# Shaping a minibinder for an OHCU decarboxylase

The target is 2-oxo-4-hydroxy-4-carboxy-5-ureidoimidazoline (OHCU) decarboxylase from Actinomycetes: MHPGLQELNTLPADQAEEQLAACCAARTWVARMVASRPYADVEELLTTSDRVIGELGPDDLAEALAAHPRIGQRVGGSSTEATWSRQEQSGMEDADAEVRAALREGNVAYEERFDQVFLVRAAGRSPAEMLTELRRRLRNDPETEQREVAEQLRQITRLRLERSLQA

The starting binder has 88 residues: RRRFSRREFERILELRLRRIARRFGVDYDEVRRLFDESYRSIKPVYREYNGDDDYDDDDDDYEYDEDELAFAARIANLVARRIRRRQQ

Modelled complex:
Amino acid sequence: MHPGLQELNTLPADQAEEQLAACCAARTWVARMVASRPYADVEELLTTSDRVIGELGPDDLAEALAAHPRIGQRVGGSSTEATWSRQEQSGMEDADAEVRAALREGNVAYEERFDQVFLVRAAGRSPAEMLTELRRRLRNDPETEQREVAEQLRQITRLRLERSLQA
Amino acid sequence: RRRFSRREFERILELRLRRIARRFGVDYDEVRRLFDESYRSIKPVYREYNGDDDYDDDDDDYEYDEDELAFAARIANLVARRIRRRQQ
């Protein structure tokens, strides 16, 4: 049994909720993940997370996104979660000013259209690829965009869960 | 870069929440209650995700930045989404 998973399985519920909220802020997701303990292995944890995220309604998804920084926002501090936010944007440190300005404008446009932060798993993507993705997503109808958001959240949450077990 | 006093922040927030109340024909006090509930719940997570350890709106001298104002606006939009869904 992974030591971090054994710890998650045995934490008092309020502490497990706090640890899980660092991975996804949707209260429905946090509650269901706590209620599904104990997990037999990491794969069961991740698969359960995927299933719960797939069941979230639009309001739950918006709640999950509300805490996230905008892509291109500089994130300070030394907390584990701030470090994860910076890692999720790891390619943006090399972005030139023109790309940053375009992403800033795109973030405003996206939030005006969809009433939520633009969420993308940025690892392994260049700033130009993220800008292309943002522009493509801006053209989606709302239902399509919600499915893409759920997929991005699923991937980010998996990464954060794995990182959380290593802490 | 721009900072907002607590009074400025509250004025901007109140105007937004009153607009939501008017838009959906609901009482301002109910909109504010929903906002306060969600804001209290998500703010600790926001602080952690953004490395915003200085975010302390219990301090009368605290000055909010544009990102914190945008965060409050996102919480207000979440409330608006929930009100709209209840009415459908």
């Amino acid at each position: 049994m992974h030591p971090g998973l054994q710890e998650l399985n045995t934490l008092p519920a309020d502490q497990a909720e706090e640890q899980l909220a660092a991975c996804c802020a949707a209260r429905t997701w946090v509650a269901r993940m706590v209620a599904s303990r104990p997990y037999a292995d990491v794969e069961e944890l991740l698969t359960t997370s995927d299933r719960v995220i797939g069941e979230l309604g639009p309001d739950d998804l918006a709640e999950a996104l509300a805490a996230h920084p905008r892509i291109g926002q500089r994130v300070g501090g030394s907390s584990t979660e701030a470090t994860w936010s910076r890692q999720e944007q790891s390619g943006m440190e090399d972005a030139d000013a023109e790309v940053r300005a375009a992403l800033r404008e795109g973030n405003v446009a996206y939030e005006e259209r969809f009433d939520q932060v633009f969420l993308v798993r940025a690892a392994g993507r260049s700033p130009a690829e993220m800008l292309t993705e943002l522009r493509r997503r801006l053209r989606n109808d709302p239902e399509t965009e919600q499915r893409e958001v759920a997929e991005q959240l699923r991937q980010i949450t998996r990464l954060r869960l794995e990182r959380s077990l290593q802490a | 870069r721009r900072r907002f006093s607590r009074r400025e922040f509250e004025r901007i927030l109140e105007l937004r929440l009153r607009r939501i109340a008017r838009r959906f024909g609901v009482d301002y006090d109910e909109v504010r209650r929903l906002f306060d509930e969600s804001y209290r719940s998500i703010k600790p997570v926001y602080r952690e995700y953004n490395g915003d350890d200085d975010y302390d709106d219990d301090d009368d001298d605290y000055e909010y930045d544009e990102d914190e104002l945008a965060f409050a606006a996102r919480i207000a939009n979440l409330v608006a989404r929930r009100i709209r869904r209840r009415q459908q």

The binder's second and third helices lie against a site that combines small helical residues (target A21, A22, A62, A66), loops (including target A67 to R70) and charged side chains (target R27, D59, E63, E81).

All structures here are computed, and every effect on binding is a prediction rather than a measurement. Each design adds substitutions to the template, meaning the best design so far, and is compared with it.

## Design 1: N50M and R81K

Binder N50 hydrogen-bonds to target Q73 and the A67 backbone, while binder R81 bonds to target Q116 and the F114 backbone. What happens with methionine and lysine in their places?

Result: The design is predicted to bind far worse, with no reliable pose. Methionine lacks asparagine's amide and lysine offers fewer hydrogen-bond donors than arginine, so either could be responsible.

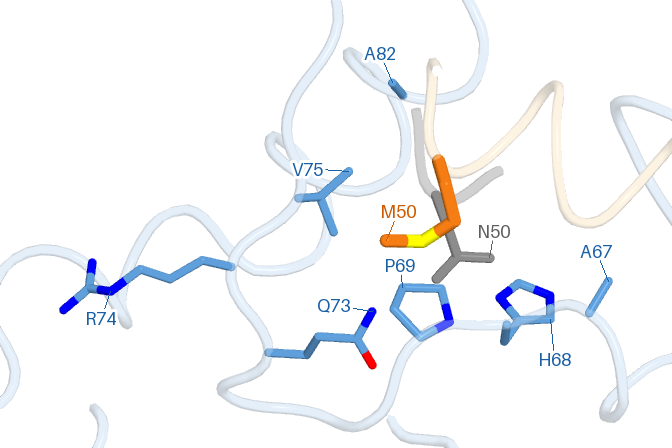
N50M laid onto the template's pose near target A67, P69 and Q73, with the old side chain gray, the new one orange and target residues blue. The close-ups each come from a single predicted structure, whose polar contacts are dashed; a bond that most other predictions lack is treated as absent in the text.

## Design 2: E48L

Binder E48, in the second helix, rests against target E81 and makes backbone hydrogen bonds to target S79 and A82. How does leucine fare here?

Result: E48L is predicted to improve binding and enters the template. Leucine keeps the E81 packing and the A82 bond, and the gain probably comes from removing a negative charge beside another.

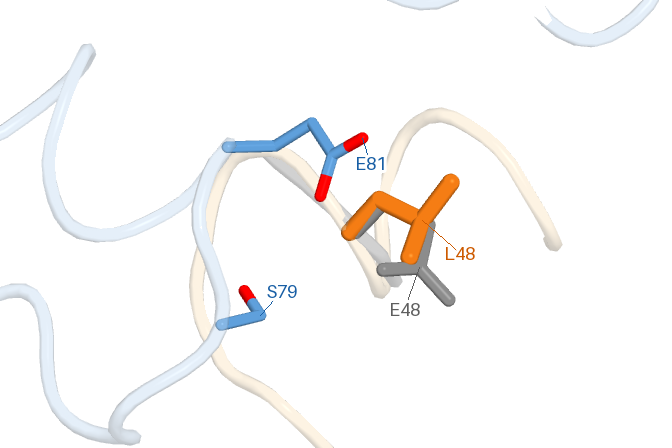
E48L beside target S79 and E81.

## Design 3: I75G

Binder I75, in the third helix, only grazes target A66. What does removing its side chain do?

Result: This is a much poorer predicted binder. Glycine makes no lasting target contact, but so small a loss hardly explains the drop. Glycine may destabilize the helix or leave a gap in the binder's own packing.

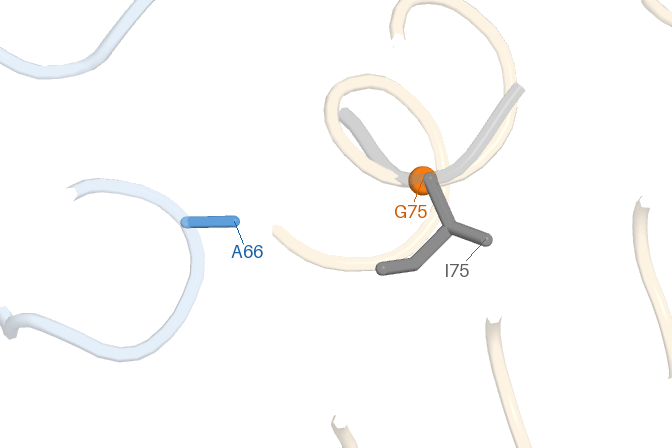
I75G near target A66.

## Design 4: L48I, Y49D, G51M and R81E

Binder L48 lies on target E81, and binder Y49 nestles among target A22, A67, H68 and R160. The binder's loop residue G51 skims target V75 to G77, and its R81 now pairs with target D59. What follows from replacing all four?

Result: The design is expected to be a far weaker binder and finds no dependable pose. Losing the ring at 49 and putting an acid opposite target D59 are both plausible causes, though neither is isolated.

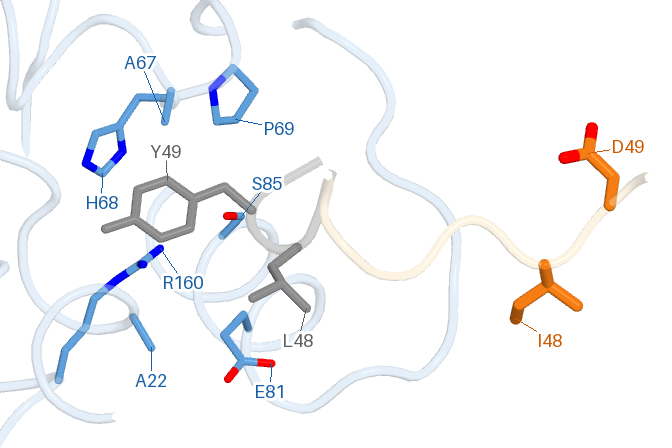
Y49D and L48I laid onto the template's pose near target A22, H68, E81 and R160.

## Design 5: Y49F

Besides packing, binder Y49 hydrogen-bonds to the target backbone at A21, A22 and C24. Phenylalanine is the same ring without the hydroxyl, so how do the two compare?

Result: Y49F is predicted to impair binding severely. The ring keeps its packing partners, but those hydrogen bonds vanish. This pocket appears to reward a side chain that can donate to its backbone carbonyls.

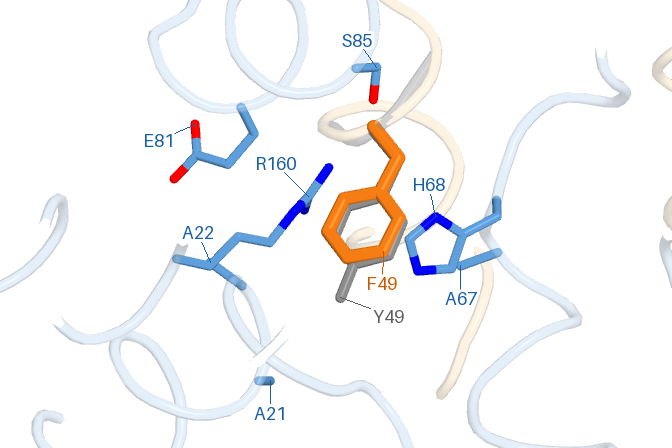
Y49F among target A21, A22, A67, H68 and R160.

## Design 6: S41R and V45I

In the second helix, binder S41 brushes target R27 and binder V45 sits on target A67. What do larger side chains do?

Result: The pair is predicted to bind better, and both are carried forward. Binder R41 forms a salt bridge with target E63, despite lying near the positive R27. Binder I45 extends its packing to target A21 and A25, whose methyl groups suit a hydrophobic partner. Either or both may supply the gain.

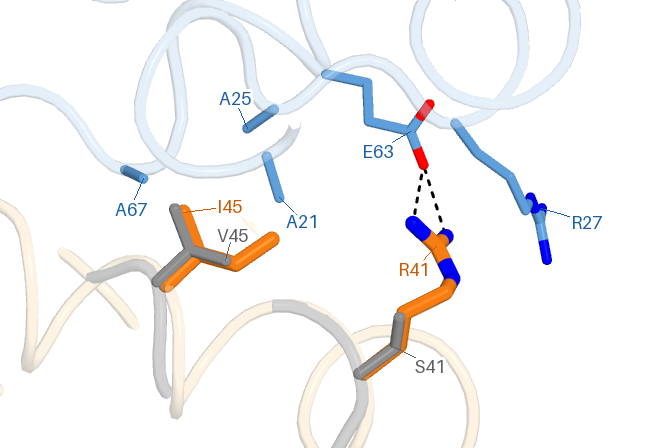
V45I and S41R with target A21, A25, R27, E63 and A67.

## Design 7: A72L

Binder A72, in the third helix, has no regular contact with the target. Does leucine change anything?

Result: Predicted binding is about the same, and the template stays. Leucine does not engage the target either, which probably explains the indifference.

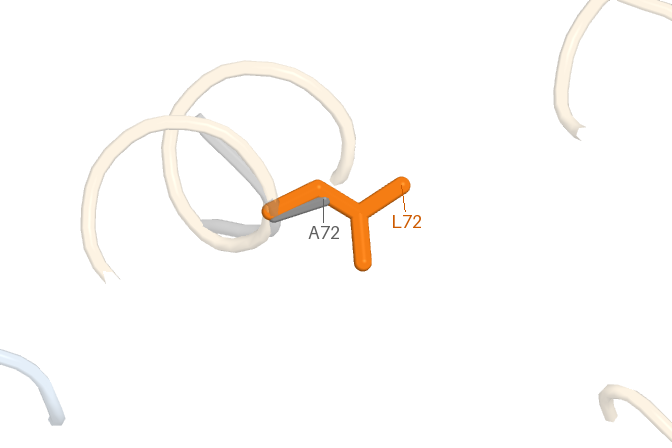
A72L, with no target residue close enough to draw.

## Design 8: L48G and Y49I

Binder L48 leans on target A22 and E81, while binder Y49 bonds to the target backbone at A21, C24 and A25. How do glycine and isoleucine perform?

Result: This design is expected to be a weaker binder. Glycine makes only backbone bonds. Isoleucine touches target A67, P69 and E81, but loses A22, H68, R160 and the hydroxyl's bonds. A less filled pocket may contribute, although the contacts do not explain why the drop is smaller than for Y49F.

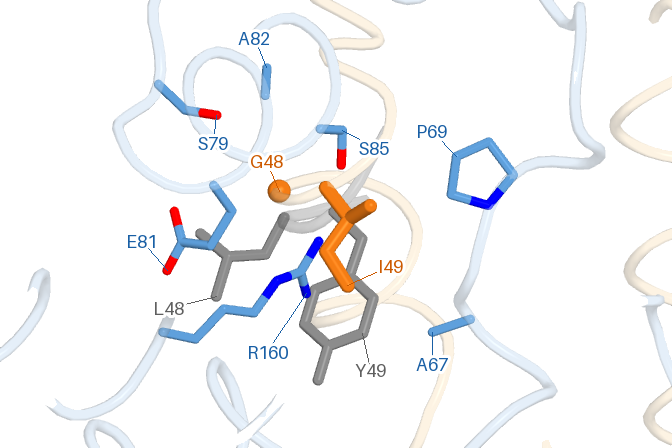
Y49I and L48G near target A67, P69, S79 and E81.

## Design 9: Y46D and I75R

Binder Y46 covers target A67, and binder I75 lightly meets target A66. What happens when both become charged?

Result: The design is predicted to bind much worse, and no convincing pose emerges. Charges are probably poor partners for these alanines, but the two effects cannot be separated.

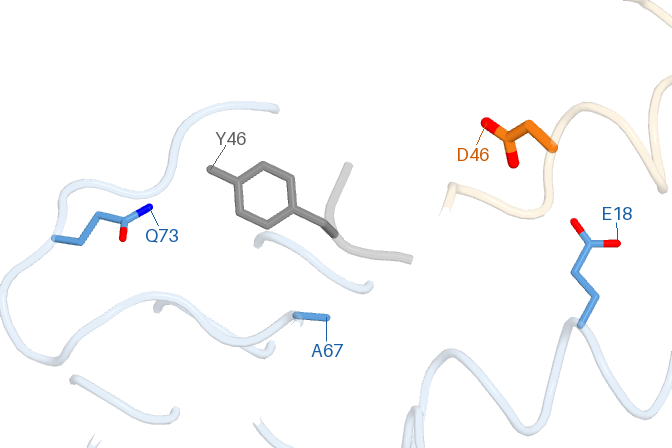
Y46D laid onto the template's pose near target E18, A67 and Q73.

## Design 10: Y49W and E68Q

Binder Y49 occupies its pocket beside target A22 and H68, whereas binder E68, in the third helix, has no persistent target contact. What do tryptophan and glutamine bring?

Result: This is a better predicted binder and becomes the template. Binder W49 hydrogen-bonds to the target A22 backbone and adds packing on target C24 and E81. Its indole offers both a broad ring and an NH donor. Binder Q68 stays off the target, so tryptophan is the likelier contributor, though it is not tested alone.

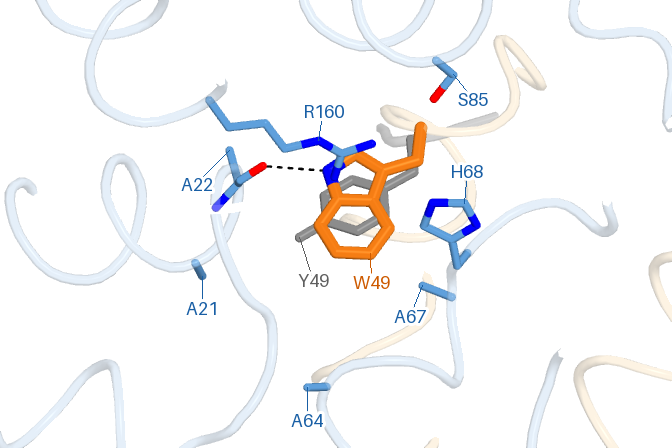
Y49W among target A21, A22, A67, H68 and R160.

## Design 11: L15R and D67N

Binder L15, in the first helix, does not engage the target, and binder D67, in the third, touches target Q73. What comes of making both positions more positive?

Result: Predicted binding hardly changes, so neither is kept. Binder R15 remains uninvolved, and the similarly shaped N67 preserves the Q73 contact.

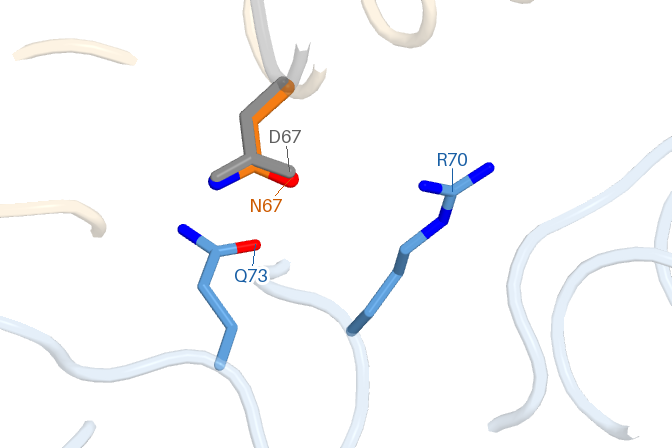
D67N beside target R70 and Q73.

## Design 12: L48I and A70L

Binder L48 contacts target S79, E81 and A82, while binder A70 just reaches target R70. How does this reshaping of hydrophobic side chains fare?

Result: The design is expected to bind about as well as the template, which stands. Binder I48 makes only faint contacts, while binder L70 settles against target R70. The changes may offset each other, or both may be minor.

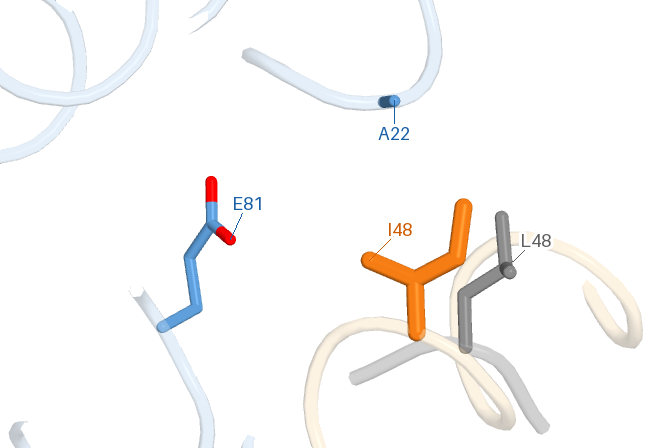
L48I near target A22 and E81.

## Design 13: E10D, R33E, I42L and D67N

Binder E10 and R33, in the first and second helices, make no sustained target contact. Binder I42 grazes target E63 and A67, and binder D67 touches target Q73. What do these substitutions do together?

Result: Together they are predicted to improve binding, and all join the template. Binder D10 and E33 stay off the target, L42 brushes target A25, A66 and A67, and N67 keeps target Q73. Elsewhere, binder E37 gains a salt bridge with target R27, and binder W49 reaches target A25. The benefit may be indirect, and no single substitution can claim it.

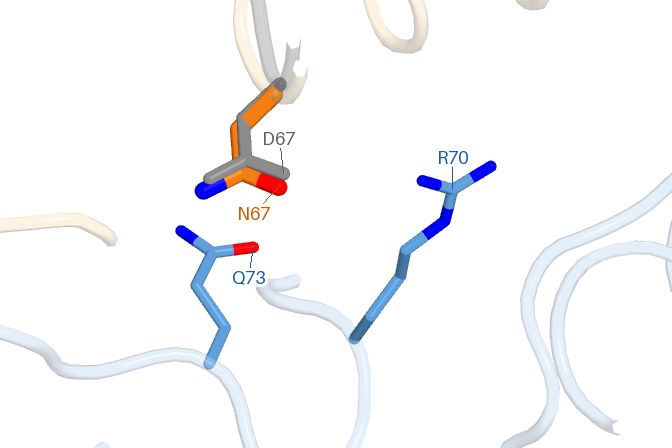
D67N with target R70 and Q73.

## Design 14: L42I, N67S, R74Q and R81M

Binder L42 skims the target's alanines, and binder N67 meets target Q73. In the third helix, binder R74 forms a salt bridge with target E111, as binder R81 does with target D59 and D115. What is the effect of replacing all four?

Result: The design is a far poorer predicted binder. Binder I42 and S67 touch the target only lightly. Binder Q74 contacts target Q116 and V117, and M81 lies on target P58 and D59, but neither can form a salt bridge. Lost charge pairing is a likely cause, though bonds from binder E37, R41 and W49 also disappear.

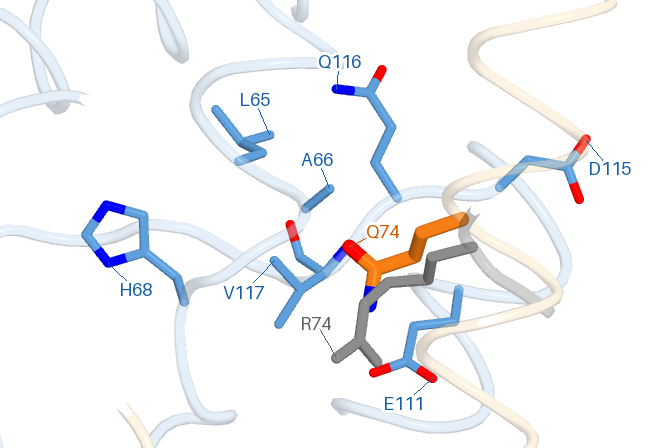
R74Q near target A66, E111, Q116 and V117.

## Design 15: N50V, F71V, I75R and N77H

Binder N50 bonds to target A67 and Q73, and binder N77 to target D115. Binder F71 covers target A66 and A67, with binder I75 at the edge of A66. How does the interface respond?

Result: The substitutions are predicted to impair binding greatly, leaving no trustworthy pose. Valine cannot reproduce asparagine's side-chain bonds or phenylalanine's broad surface, and arginine may again be unsuitable at 75. The blame cannot be divided.

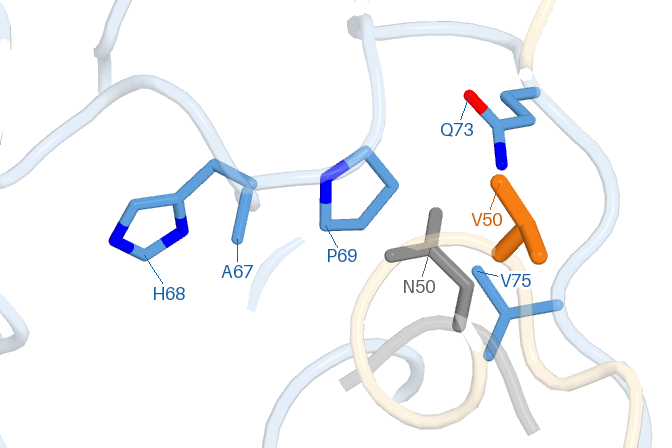
N50V laid onto the template's pose near target A67, P69 and Q73.

## Design 16: I45A and L48E

Binder I45 spans target A25 and A67, and binder L48 rests on target E81. What happens with alanine and glutamate?

Result: This design is predicted to bind worse. Binder A45 only brushes target A21 and A67, and binder E48 packs on target E81 without the backbone bond to A82. Thinner packing and neighboring acids may both contribute.

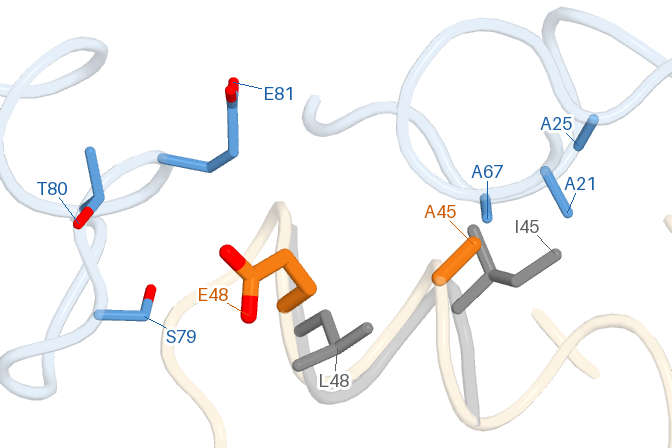
L48E and I45A near target A25, A67, S79 and E81.

## Design 17: F4Y, L42A, L48E and W49Y

Binder F4 lies in a loop with no regular target contact, and binder L42 grazes target alanines. Binder L48 meets target E81, while binder W49 fills the pocket between target A22, H68 and R160. What does this combination do?

Result: It is expected to be a much weaker binder. Binder Y4 and A42 make no lasting target contact, and binder E48 puts like charges together at target E81. Binder Y49 bonds to the target A21 backbone but loses packing on C24, A25 and R160. The salt bridges of binder E37 and R41 also go, so the damage is probably shared.

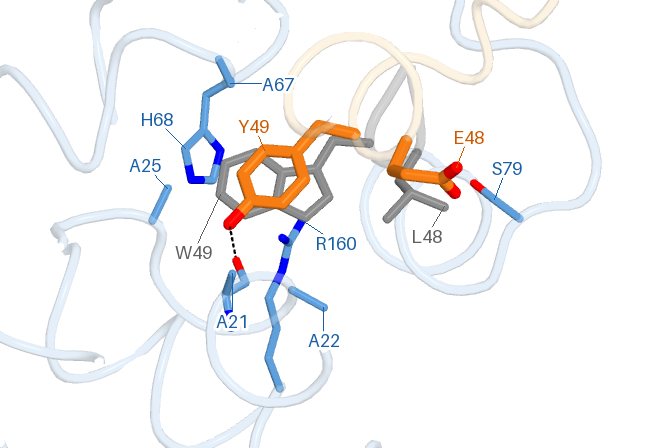
W49Y and L48E among target A21, A22, H68, S79 and R160.

## The final template

Design 13 is the best overall. It has a confidently modeled interface and is predicted to bind far better than the start. It carries E10D, R33E, S41R, I42L, V45I, E48L, Y49W, D67N and E68Q.

Its sequence is: RRRFSRREFDRILELRLRRIARRFGVDYDEVRELFDESYRRLKPIYRLWNGDDDYDDDDDDYEYDENQLAFAARIANLVARRIRRRQQ

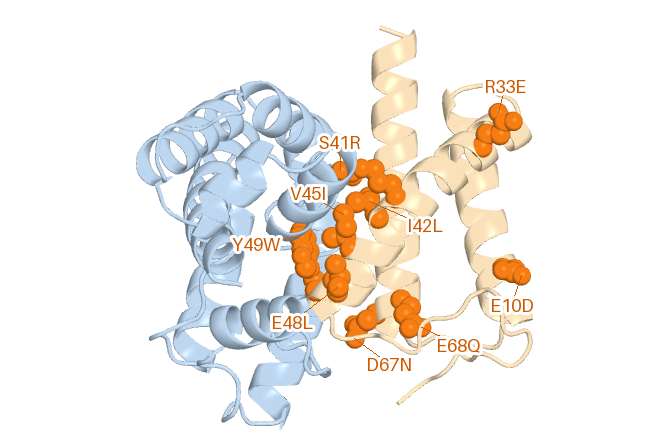
The final complex, with the target pale blue, the binder pale orange and side chains that differ from the start as orange spheres.

## What this target wants

The predictions favor a large aromatic side chain with a hydrogen-bond donor at binder position 49, packed among target A22, A67, H68 and R160. Tryptophan serves in the best design. Next door, they favor leucine at binder 48 against target E81.

Hydrophobic side chains at binder 45, 46, 71 and 78 cover the target's alanine-rich surface. Binder N50 and N77 supply hydrogen bonds, and charges pair around them: binder E37 with target R27, R41 with E63, R74 with E111, R81 with D59 and D115, and R85 with D59. Evidence for these positions comes from combined substitutions or modeled contacts alone, so it is less certain.

The predictions most clearly disfavor phenylalanine at binder 49, glutamate at 48 and glycine at 75. Grouped substitutions also suggest avoiding charges at 46 and 75, and keeping the asparagine at 50 and the arginines at 74 and 81.